# Mutating a minibinder against a Kutzneria PH domain protein

The target is a Pleckstrin Homology (PH) domain-containing protein from Kutzneria, and the sequence used here may be just one domain of it.

Target sequence: MRGIHERLLTETLVPELAPGERLELLGQASVSTTSMREQIGIAVATAVLTGGMMAGTVAPSTIYLALTDHRLLLVQPGVTLRRSKVIASIPRRLIMLSGLKRGPLKVRFKLAVDGEPLVINVAFIFAKADGMRFAEALAG

Starting binder, 66 residues: HSFLSFKERVFPALQAFIAKNPELRSKSAKEISDAFIDALNSDGDEDPALTAEVRGDLKEFEPYYQ

Predicted starting complex, target first:
């Protein structure tokens, strides 16, 4: 049941939110990253996203995405929803969406982060409605 | 358990895919699986690891469509 899982993840994320910050979207995506050898700024926690590498492309892994009115949170799934951890926090105004593709079973796009040598490749597989909601929110 | 597993998403997605492609109901399990995988990869960006995982999941559900 999707509703109960969203509730539990929301409850886990509430302590990470600033006062008045509102959670707008939750989703589960396949995420990979392409990074340069340059240092990644403090706005993005990179070890999990980059697999410990400073440059190159990391193989896709399942990541929870939480979009608030201020930022995009990348959440590493835990053994239970309550053990999931925020591994990146990206101010929404710094995100530039590109490469939107709508297939019959998936929605994919790329997120660039202004000022960071990082591209986040996102695929919503078997979850096209969620993928389109995120893309529309992040594009605009 | 965690947020919906990949397997829990595959089975409902396959059922929805068959509903949108009703001609598949008269096809073999292999033909249905191949059509689903083709749809998964139809945008030209194939992911062999994902494809293999989905094929494994489809084999697990095959008895329900024969």
């Amino acid at each position: 049941m999707r509703g109960i899982h969203e509730r539990l993840l929301t409850e886990t994320l509430v302590p990470e939110l600033a006062p008045g910050e509102r959670l707008e979207l939750l989703g589960q995506a396949s995420v990979s990253t392409t990074s340069m050898r340059e240092q990644i700024g403090i706005a993005v926690a990179t070890a999990v996203l980059t697999g410990g590498m400073m440059a190159g492309t990391v193989a896709p892994s399942t990541i929870y995405l939480a979009l608030t009115d201020h930022r995009l949170l990348l959440v590493q799934p835990g053994v239970t929803l309550r053990r999931s951890k925020v591994i990146a926090s990206i101010p929404r105004r710094l995100i530039m969406l590109s490469g939107l593709k709508r297939g019959p079973l998936k929605v994919r796009f790329k997120l660039a982060v202004d000022g960071e040598p990082l591209v986040i490749n996102v695929a919503f597989i078997f979850a096209k409605a969620d993928g389109m909601r995120f893309a529309e929110a992040l594009a605009g | 358990h965690s947020f919906l597993s990949f397997k829990e998403r595959v089975f409902p997605a396959l059922q929805a895919f068959i509903a949108k492609n009703p001609e598949l109901r008269s096809k073999s399990a292999k033909e249905i699986s191949d059509a689903f995988i083709d749809a998964l990869n139809s945008d030209g960006d194939e992911d062999p690891a994902l494809t293999a995982e989905v094929r494994g999941d489809l084999k697990e559900f095959e008895p329900y469509y024969q």

The site includes the target's loop residues P104, L105 and F126, its strand residues Q28, Y64, K106, R108 and I125, and its helix residues H5 and D130. Every structure and binding outcome here comes from prediction, and none is measured. Each trial mutates the best design so far and is compared with it.

## Trial 1: A39P

True or false: the A39P variant is predicted to bind less tightly than the starting design? True, far less tightly. A39, in binder helix 3, rests against the target's P104 and L105. With proline there, no reliable complex emerges. Proline lacks a backbone NH and probably distorts the helix, so A39 stays.

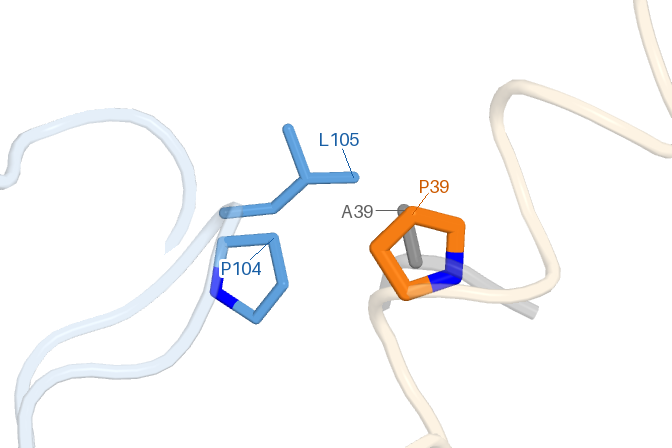
A39P beside target P104 and L105, with the old side chain gray, the new one orange and target residues blue. Each close-up shows one of several predicted models, with close polar atoms joined by dashes; a bond that most other predictions lack is treated as absent in the text.

## Trial 2: D45W

Is the D45W variant expected to keep, gain or lose binding? It is likely to lose a great deal. The binder's loop residue D45 forms a salt bridge with target R108 and a backbone hydrogen bond to K106. Tryptophan leaves the pose uncertain, plausibly because it replaces a complementary charge with bulk. It is dropped.

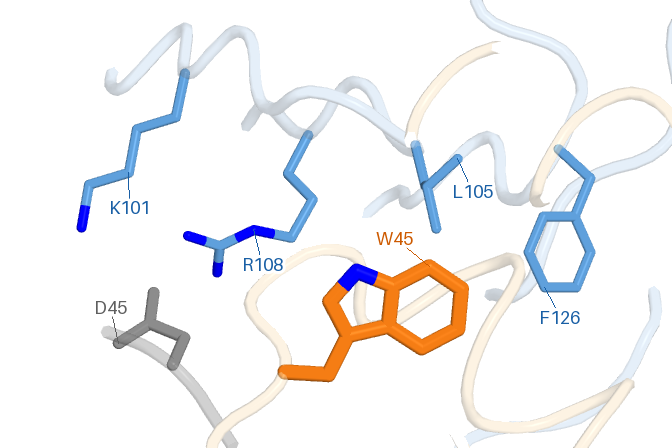
D45W near target R108, with the variant laid onto the earlier pose.

## Trial 3: L4I and A13P

What happens to predicted binding when the binder carries L4I and A13P? It deteriorates sharply. The binder's loop residue L4 only grazes target Q28, while A13 in helix 1 lies against target F126. The variant has no dependable pose. A helix-breaking proline is the likelier culprit, though the two mutations are not tested separately. Neither is kept.

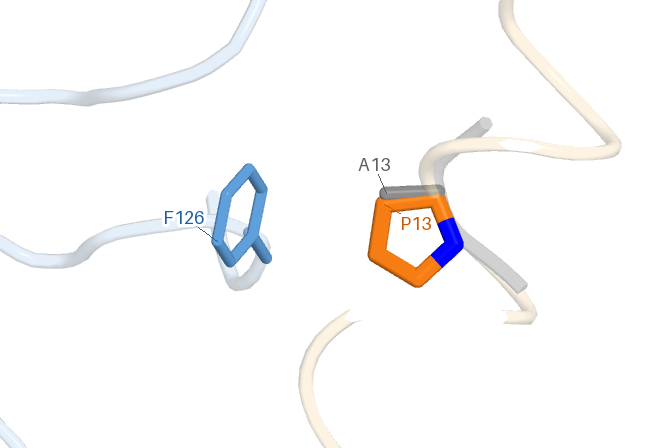
A13P beside target F126.

## Trial 4: A39W

Does A39W give better predicted affinity than the best design so far? No, much poorer. Alanine's fit against target P104 and L105 gives way to an unresolved binding mode. Unlike proline, tryptophan can sit in a helix, so the likely problem here is lack of room. Alanine remains.

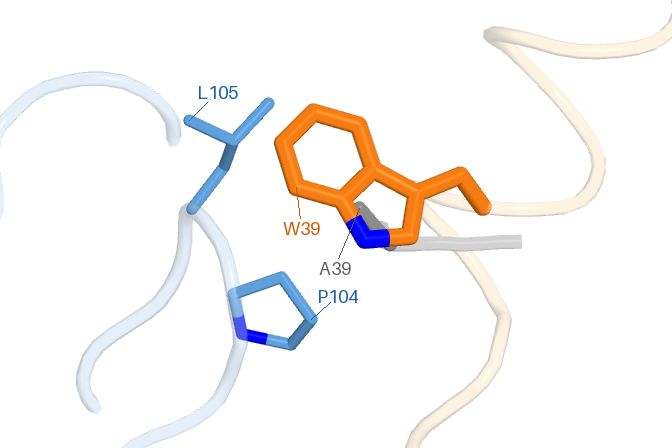
A39W beside target P104 and L105.

## Trial 5: V10N

True or false: the V10N variant is predicted to bind less tightly? True, by a wide margin. V10, in binder helix 1, packs against target F126, and the asparagine variant finds no convincing placement. Burying a polar amide against an aromatic ring probably leaves its hydrogen-bonding needs unmet. V10N is discarded.

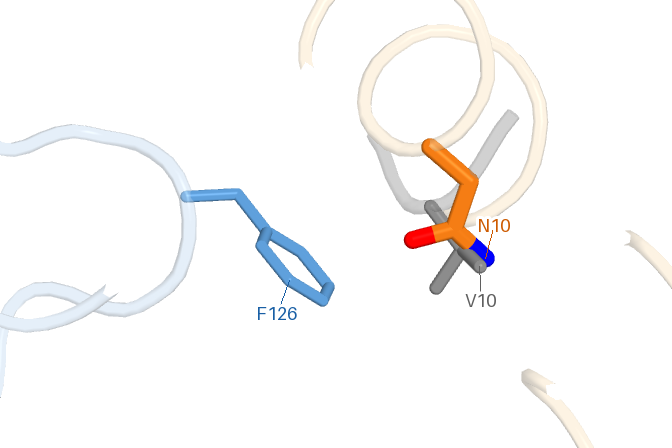
V10N beside target F126.

## Trial 6: F6L

Should we expect F6L to keep, gain or lose binding? It is likely to gain. In binder helix 1, F6 touches target I125 and F126, whereas leucine touches only F126. The shorter contact list does not explain the gain, though a smaller hydrophobic side chain may settle more easily against the ring. F6L is carried forward.

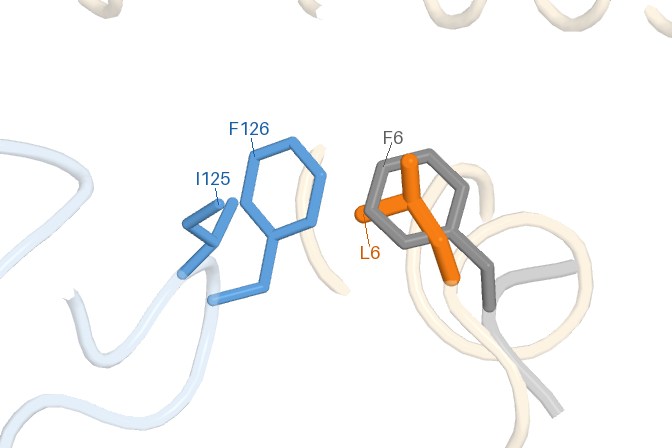
F6L beside target I125 and F126.

## Trial 7: A13F

How does A13F affect predicted binding? It deteriorates greatly. Phenylalanine in helix 1 keeps alanine's contact with target F126 and also reaches L105, while binder F3 picks up target Q28. Extra contacts need not mean a better fit, and the large ring may crowd its neighbors. A13 stays.

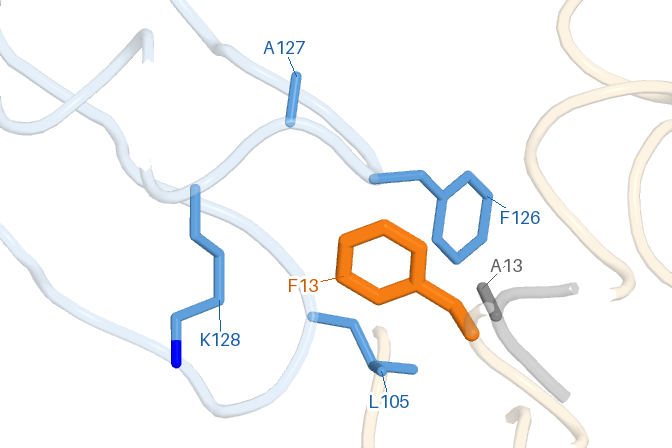
A13F near target L105 and F126.

## Trial 8: L40A and D43E

Do L40A and D43E improve predicted affinity? No, it is far poorer. L40, in binder helix 3, covers target L105 and F126 and makes a backbone hydrogen bond to K106. The binder's loop residue D43 forms salt bridges with target K106 and R108. The variant cannot be placed with confidence. Lost hydrophobic surface, a repositioned acid or both could be responsible, and both mutations are dropped.

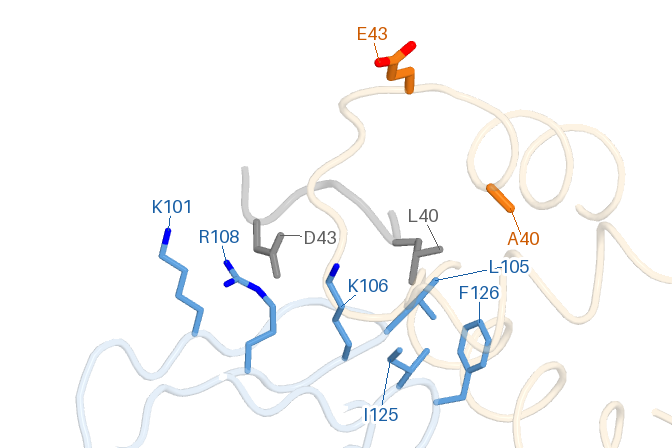
L40A and D43E near target L105, K106, R108 and F126, with the variant laid onto the earlier pose.

## Trial 9: S42V

True or false: the S42V variant is predicted to bind less tightly? True. The binder's loop residue S42 just brushes target P104, and valine packs against it. That added contact brings no benefit, perhaps because a branched side chain constrains the loop leading to D43. Serine is retained.

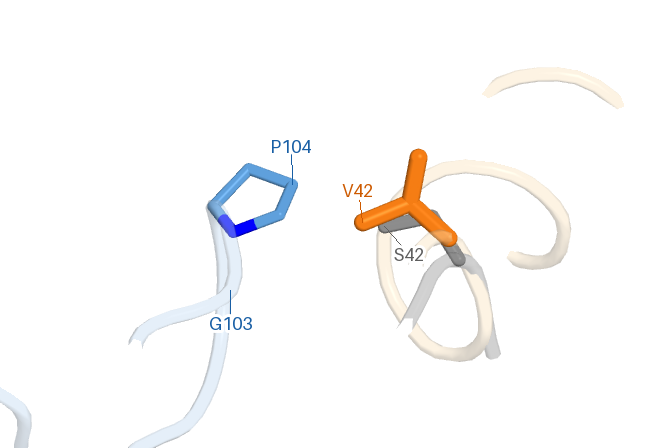
S42V beside target G103 and P104.

## Trial 10: F36L

Is F36L expected to keep, gain or lose binding? It is likely to lose heavily. F36, in binder helix 3, lies against target L105 and F126. With leucine, the model settles on no clear pose. Leucine is hydrophobic too, but probably cannot fill the space of the flat ring. F36 stays.

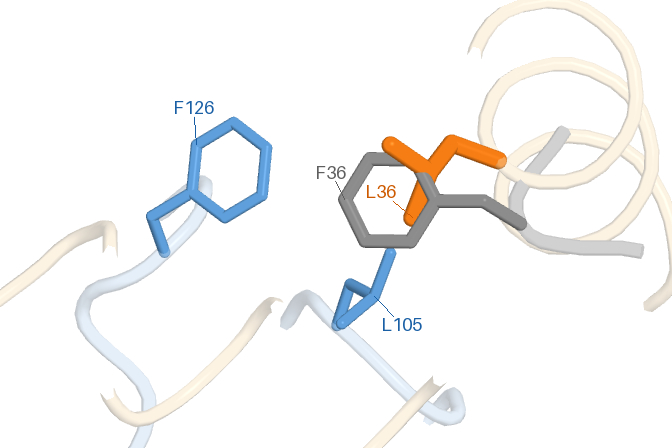
F36L beside target L105 and F126.

## Trial 11: F36W

What happens to predicted binding with F36W? It falls steeply. The packing on target L105 and F126 again gives way to an uncertain complex. Since both a smaller side chain and a larger aromatic one fare badly, this spot seems to select for phenylalanine's shape. F36W is dropped.

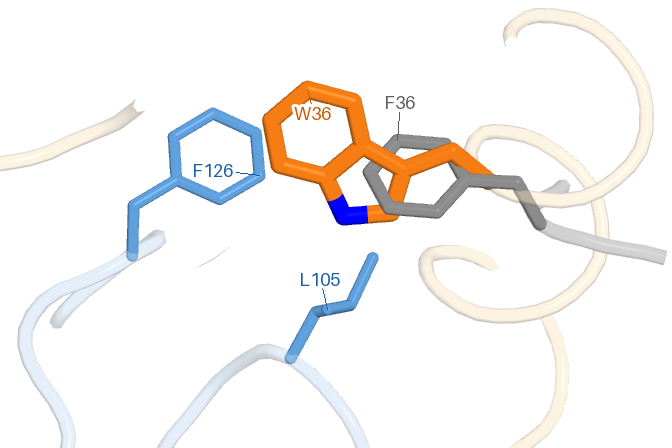
F36W beside target L105 and F126.

## Trial 12: N41Q and V54L

Do N41Q and V54L give better predicted affinity? No, much poorer. Binder position 41, in helix 3, has no lasting target contact either way. Position 54, in helix 4, meets target F126 as valine or leucine.

Elsewhere, binder L40 loses target F126 and packs on K106, binder F3 gains target Q28, and binder S2 loses its hydrogen bond to target D130. The larger leucine may shift the interface, but N41Q cannot be excluded. Neither is kept.

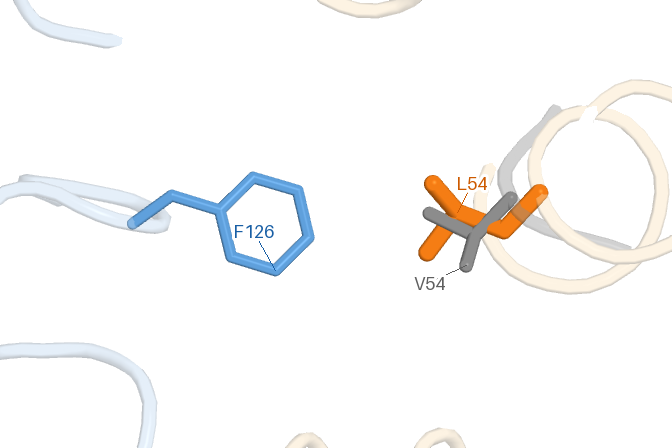
V54L beside target F126.

## Trial 13: L6F and S42N

True or false: the variant with L6F and S42N is predicted to bind less tightly? True, far less tightly. The restored phenylalanine in helix 1 contacts target F126 as leucine does, and asparagine turns the loop's light touch on target P104 into packing. Trial 6 suggests that the reversal costs something, and extra bulk at position 42 may add to it. Both are set aside.

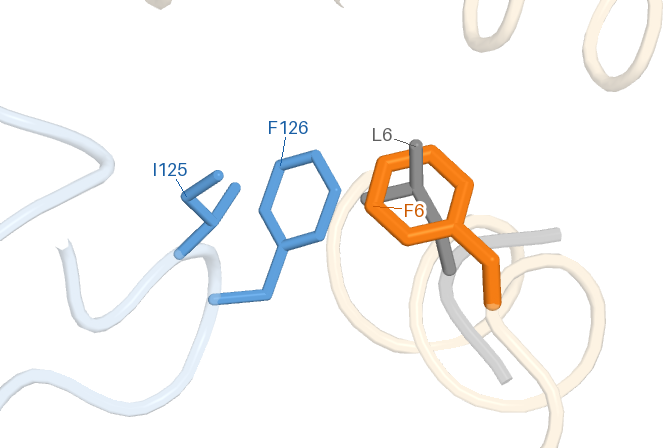
L6F beside target I125 and F126.

## Trial 14: S2Y

Would S2Y be expected to keep, gain or lose binding? It is likely to lose binding. In the binder's opening loop, S2 hydrogen bonds to target D130, while tyrosine instead leans on target H5 and L81. Binder F3 loses target L26 and G27, and binder A39 loses target P104. The new packing apparently fails to repay these losses, so S2 stays.

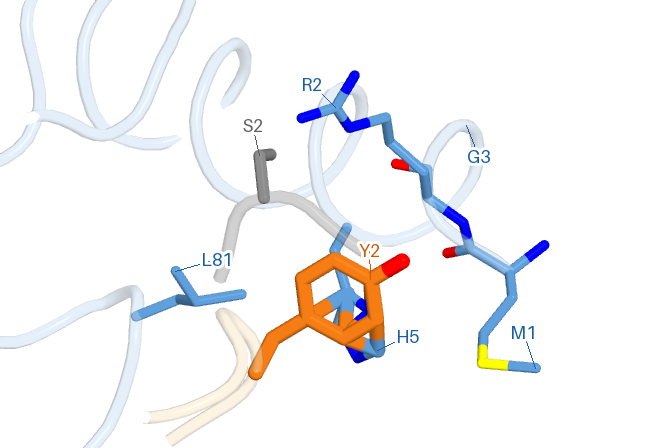
S2Y near target H5 and L81, with the old binder laid onto the new pose.

## Trial 15: V10A and D45E

What happens to predicted binding with V10A and D45E? It improves. Alanine in helix 1 still touches target F126. Glutamate in the loop preserves the packing and salt bridge with target R108 and recovers the backbone hydrogen bond to K106, which the best design so far lacks. Less crowding or a longer acid could help, but neither effect is isolated. Both mutations are carried forward.

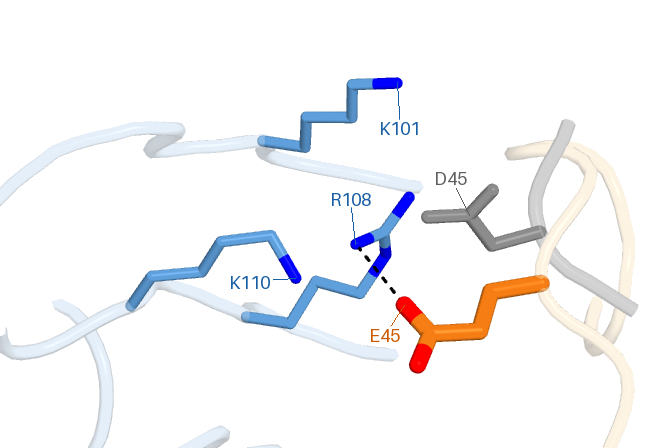
D45E near target K101, R108 and K110.

## Trial 16: A10M and S42A

Do A10M and S42A give better predicted affinity? No, about equal. Methionine maintains helix 1's contact with target F126, alanine in the loop packs on target P104, and binder D43 adds packing on target K106. Unless the effects cancel, position 10 seems to need nonpolar character more than a particular size. Neither mutation is adopted.

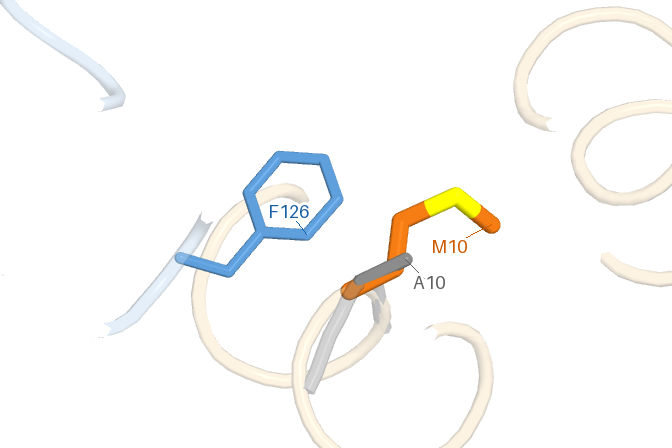
A10M beside target F126.

## Trial 17: E45D and L50V

True or false: the variant with E45D and L50V is predicted to bind less tightly? False, binding is roughly equal. Aspartate makes the same contacts with target K106 and R108 as glutamate. In binder helix 4, valine reaches target I125 just as leucine does. Both swaps preserve the local chemistry, which may explain the tie. E45 and L50 remain.

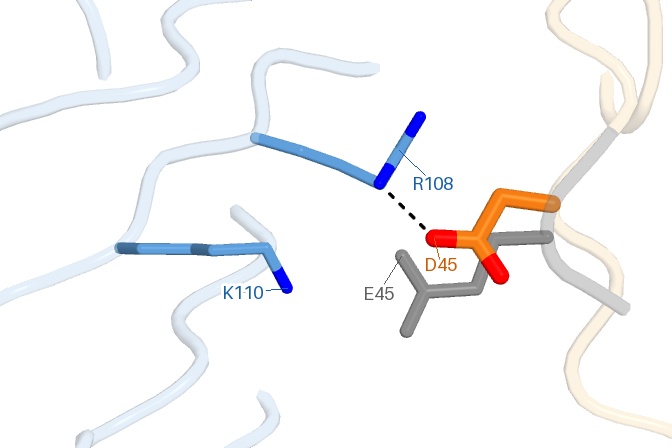
E45D near target R108 and K110.

## Trial 18: L4G and E46V

Are L4G and E46V expected to keep, gain or lose binding? They are likely to gain. Binder position 4 now has a backbone hydrogen bond to target Q28, which needs no side chain and survives with glycine. Binder position 46, also in a loop, has no stable target contact before or after. These contacts do not explain the gain or say which mutation supplies it. Both are carried forward.

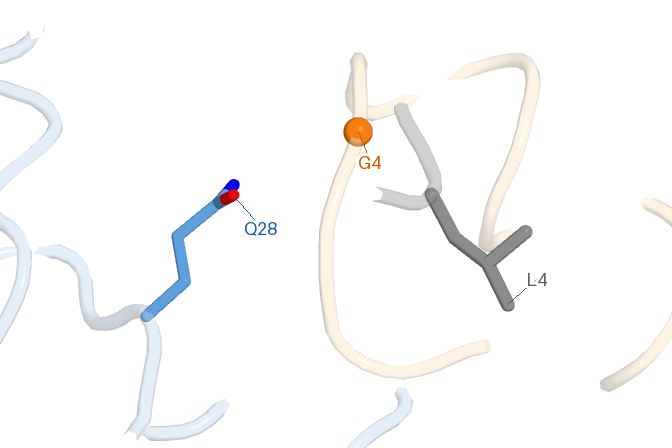
L4G beside target Q28.

## Trial 19: A29W and E45D

How do A29W and E45D affect predicted binding? It stays about level. Binder position 29, in helix 3, makes no persistent target contact with either side chain. Aspartate keeps the packing and salt bridge with target R108 and adds a backbone hydrogen bond to K106, which is absent from the best design so far. Either acid again appears to serve, and neither mutation is kept.

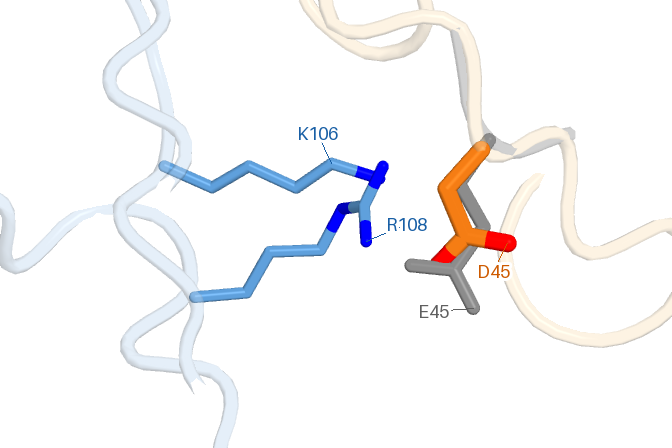
E45D beside target K106 and R108.

## The resulting design

The overall best comes from trial 18 and carries L4G, F6L, V10A, D45E and E46V. It is predicted to bind far better than the starting design, with a confidently modelled interface.

Final sequence: HSFGSLKERAFPALQAFIAKNPELRSKSAKEISDAFIDALNSDGEVDPALTAEVRGDLKEFEPYYQ

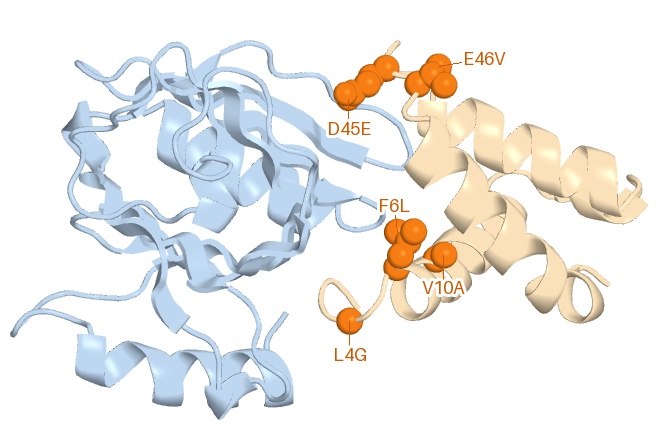
The whole final complex, with the target pale blue, the binder pale orange and side chains that differ from the start as orange spheres.

## What this target wants from a binder

The predictions favor a close-fitting, largely nonpolar pocket around target F126, lined by binder L6, R9, A10, A13, F36, L40 and V54. Leucine is preferred to phenylalanine at position 6, position 10 suits nonpolar side chains, position 13 favors alanine, and position 36 favors phenylalanine. Binder F36, L40 and a small A39 also cover target L105, while L50 meets target I125.

Beside this patch, the favored designs offer acids: binder D43 pairs with target K106 and R108, and either aspartate or glutamate at binder position 45 pairs with R108. At the binder's N-terminus, S2 hydrogen bonds to target D130, the G4 backbone bonds to target Q28, and the F3 ring spreads across target H5, L9, L26, G27, Q28 and Y64.

The predictions disfavor proline in the contacting helices, a polar amide at binder position 10, and large rings at positions 2, 13, 39 and 45. Position 42 appears best kept small. Several variants add contacts and still lose predicted binding, so a side chain's fit is a better guide than how much of the target it touches.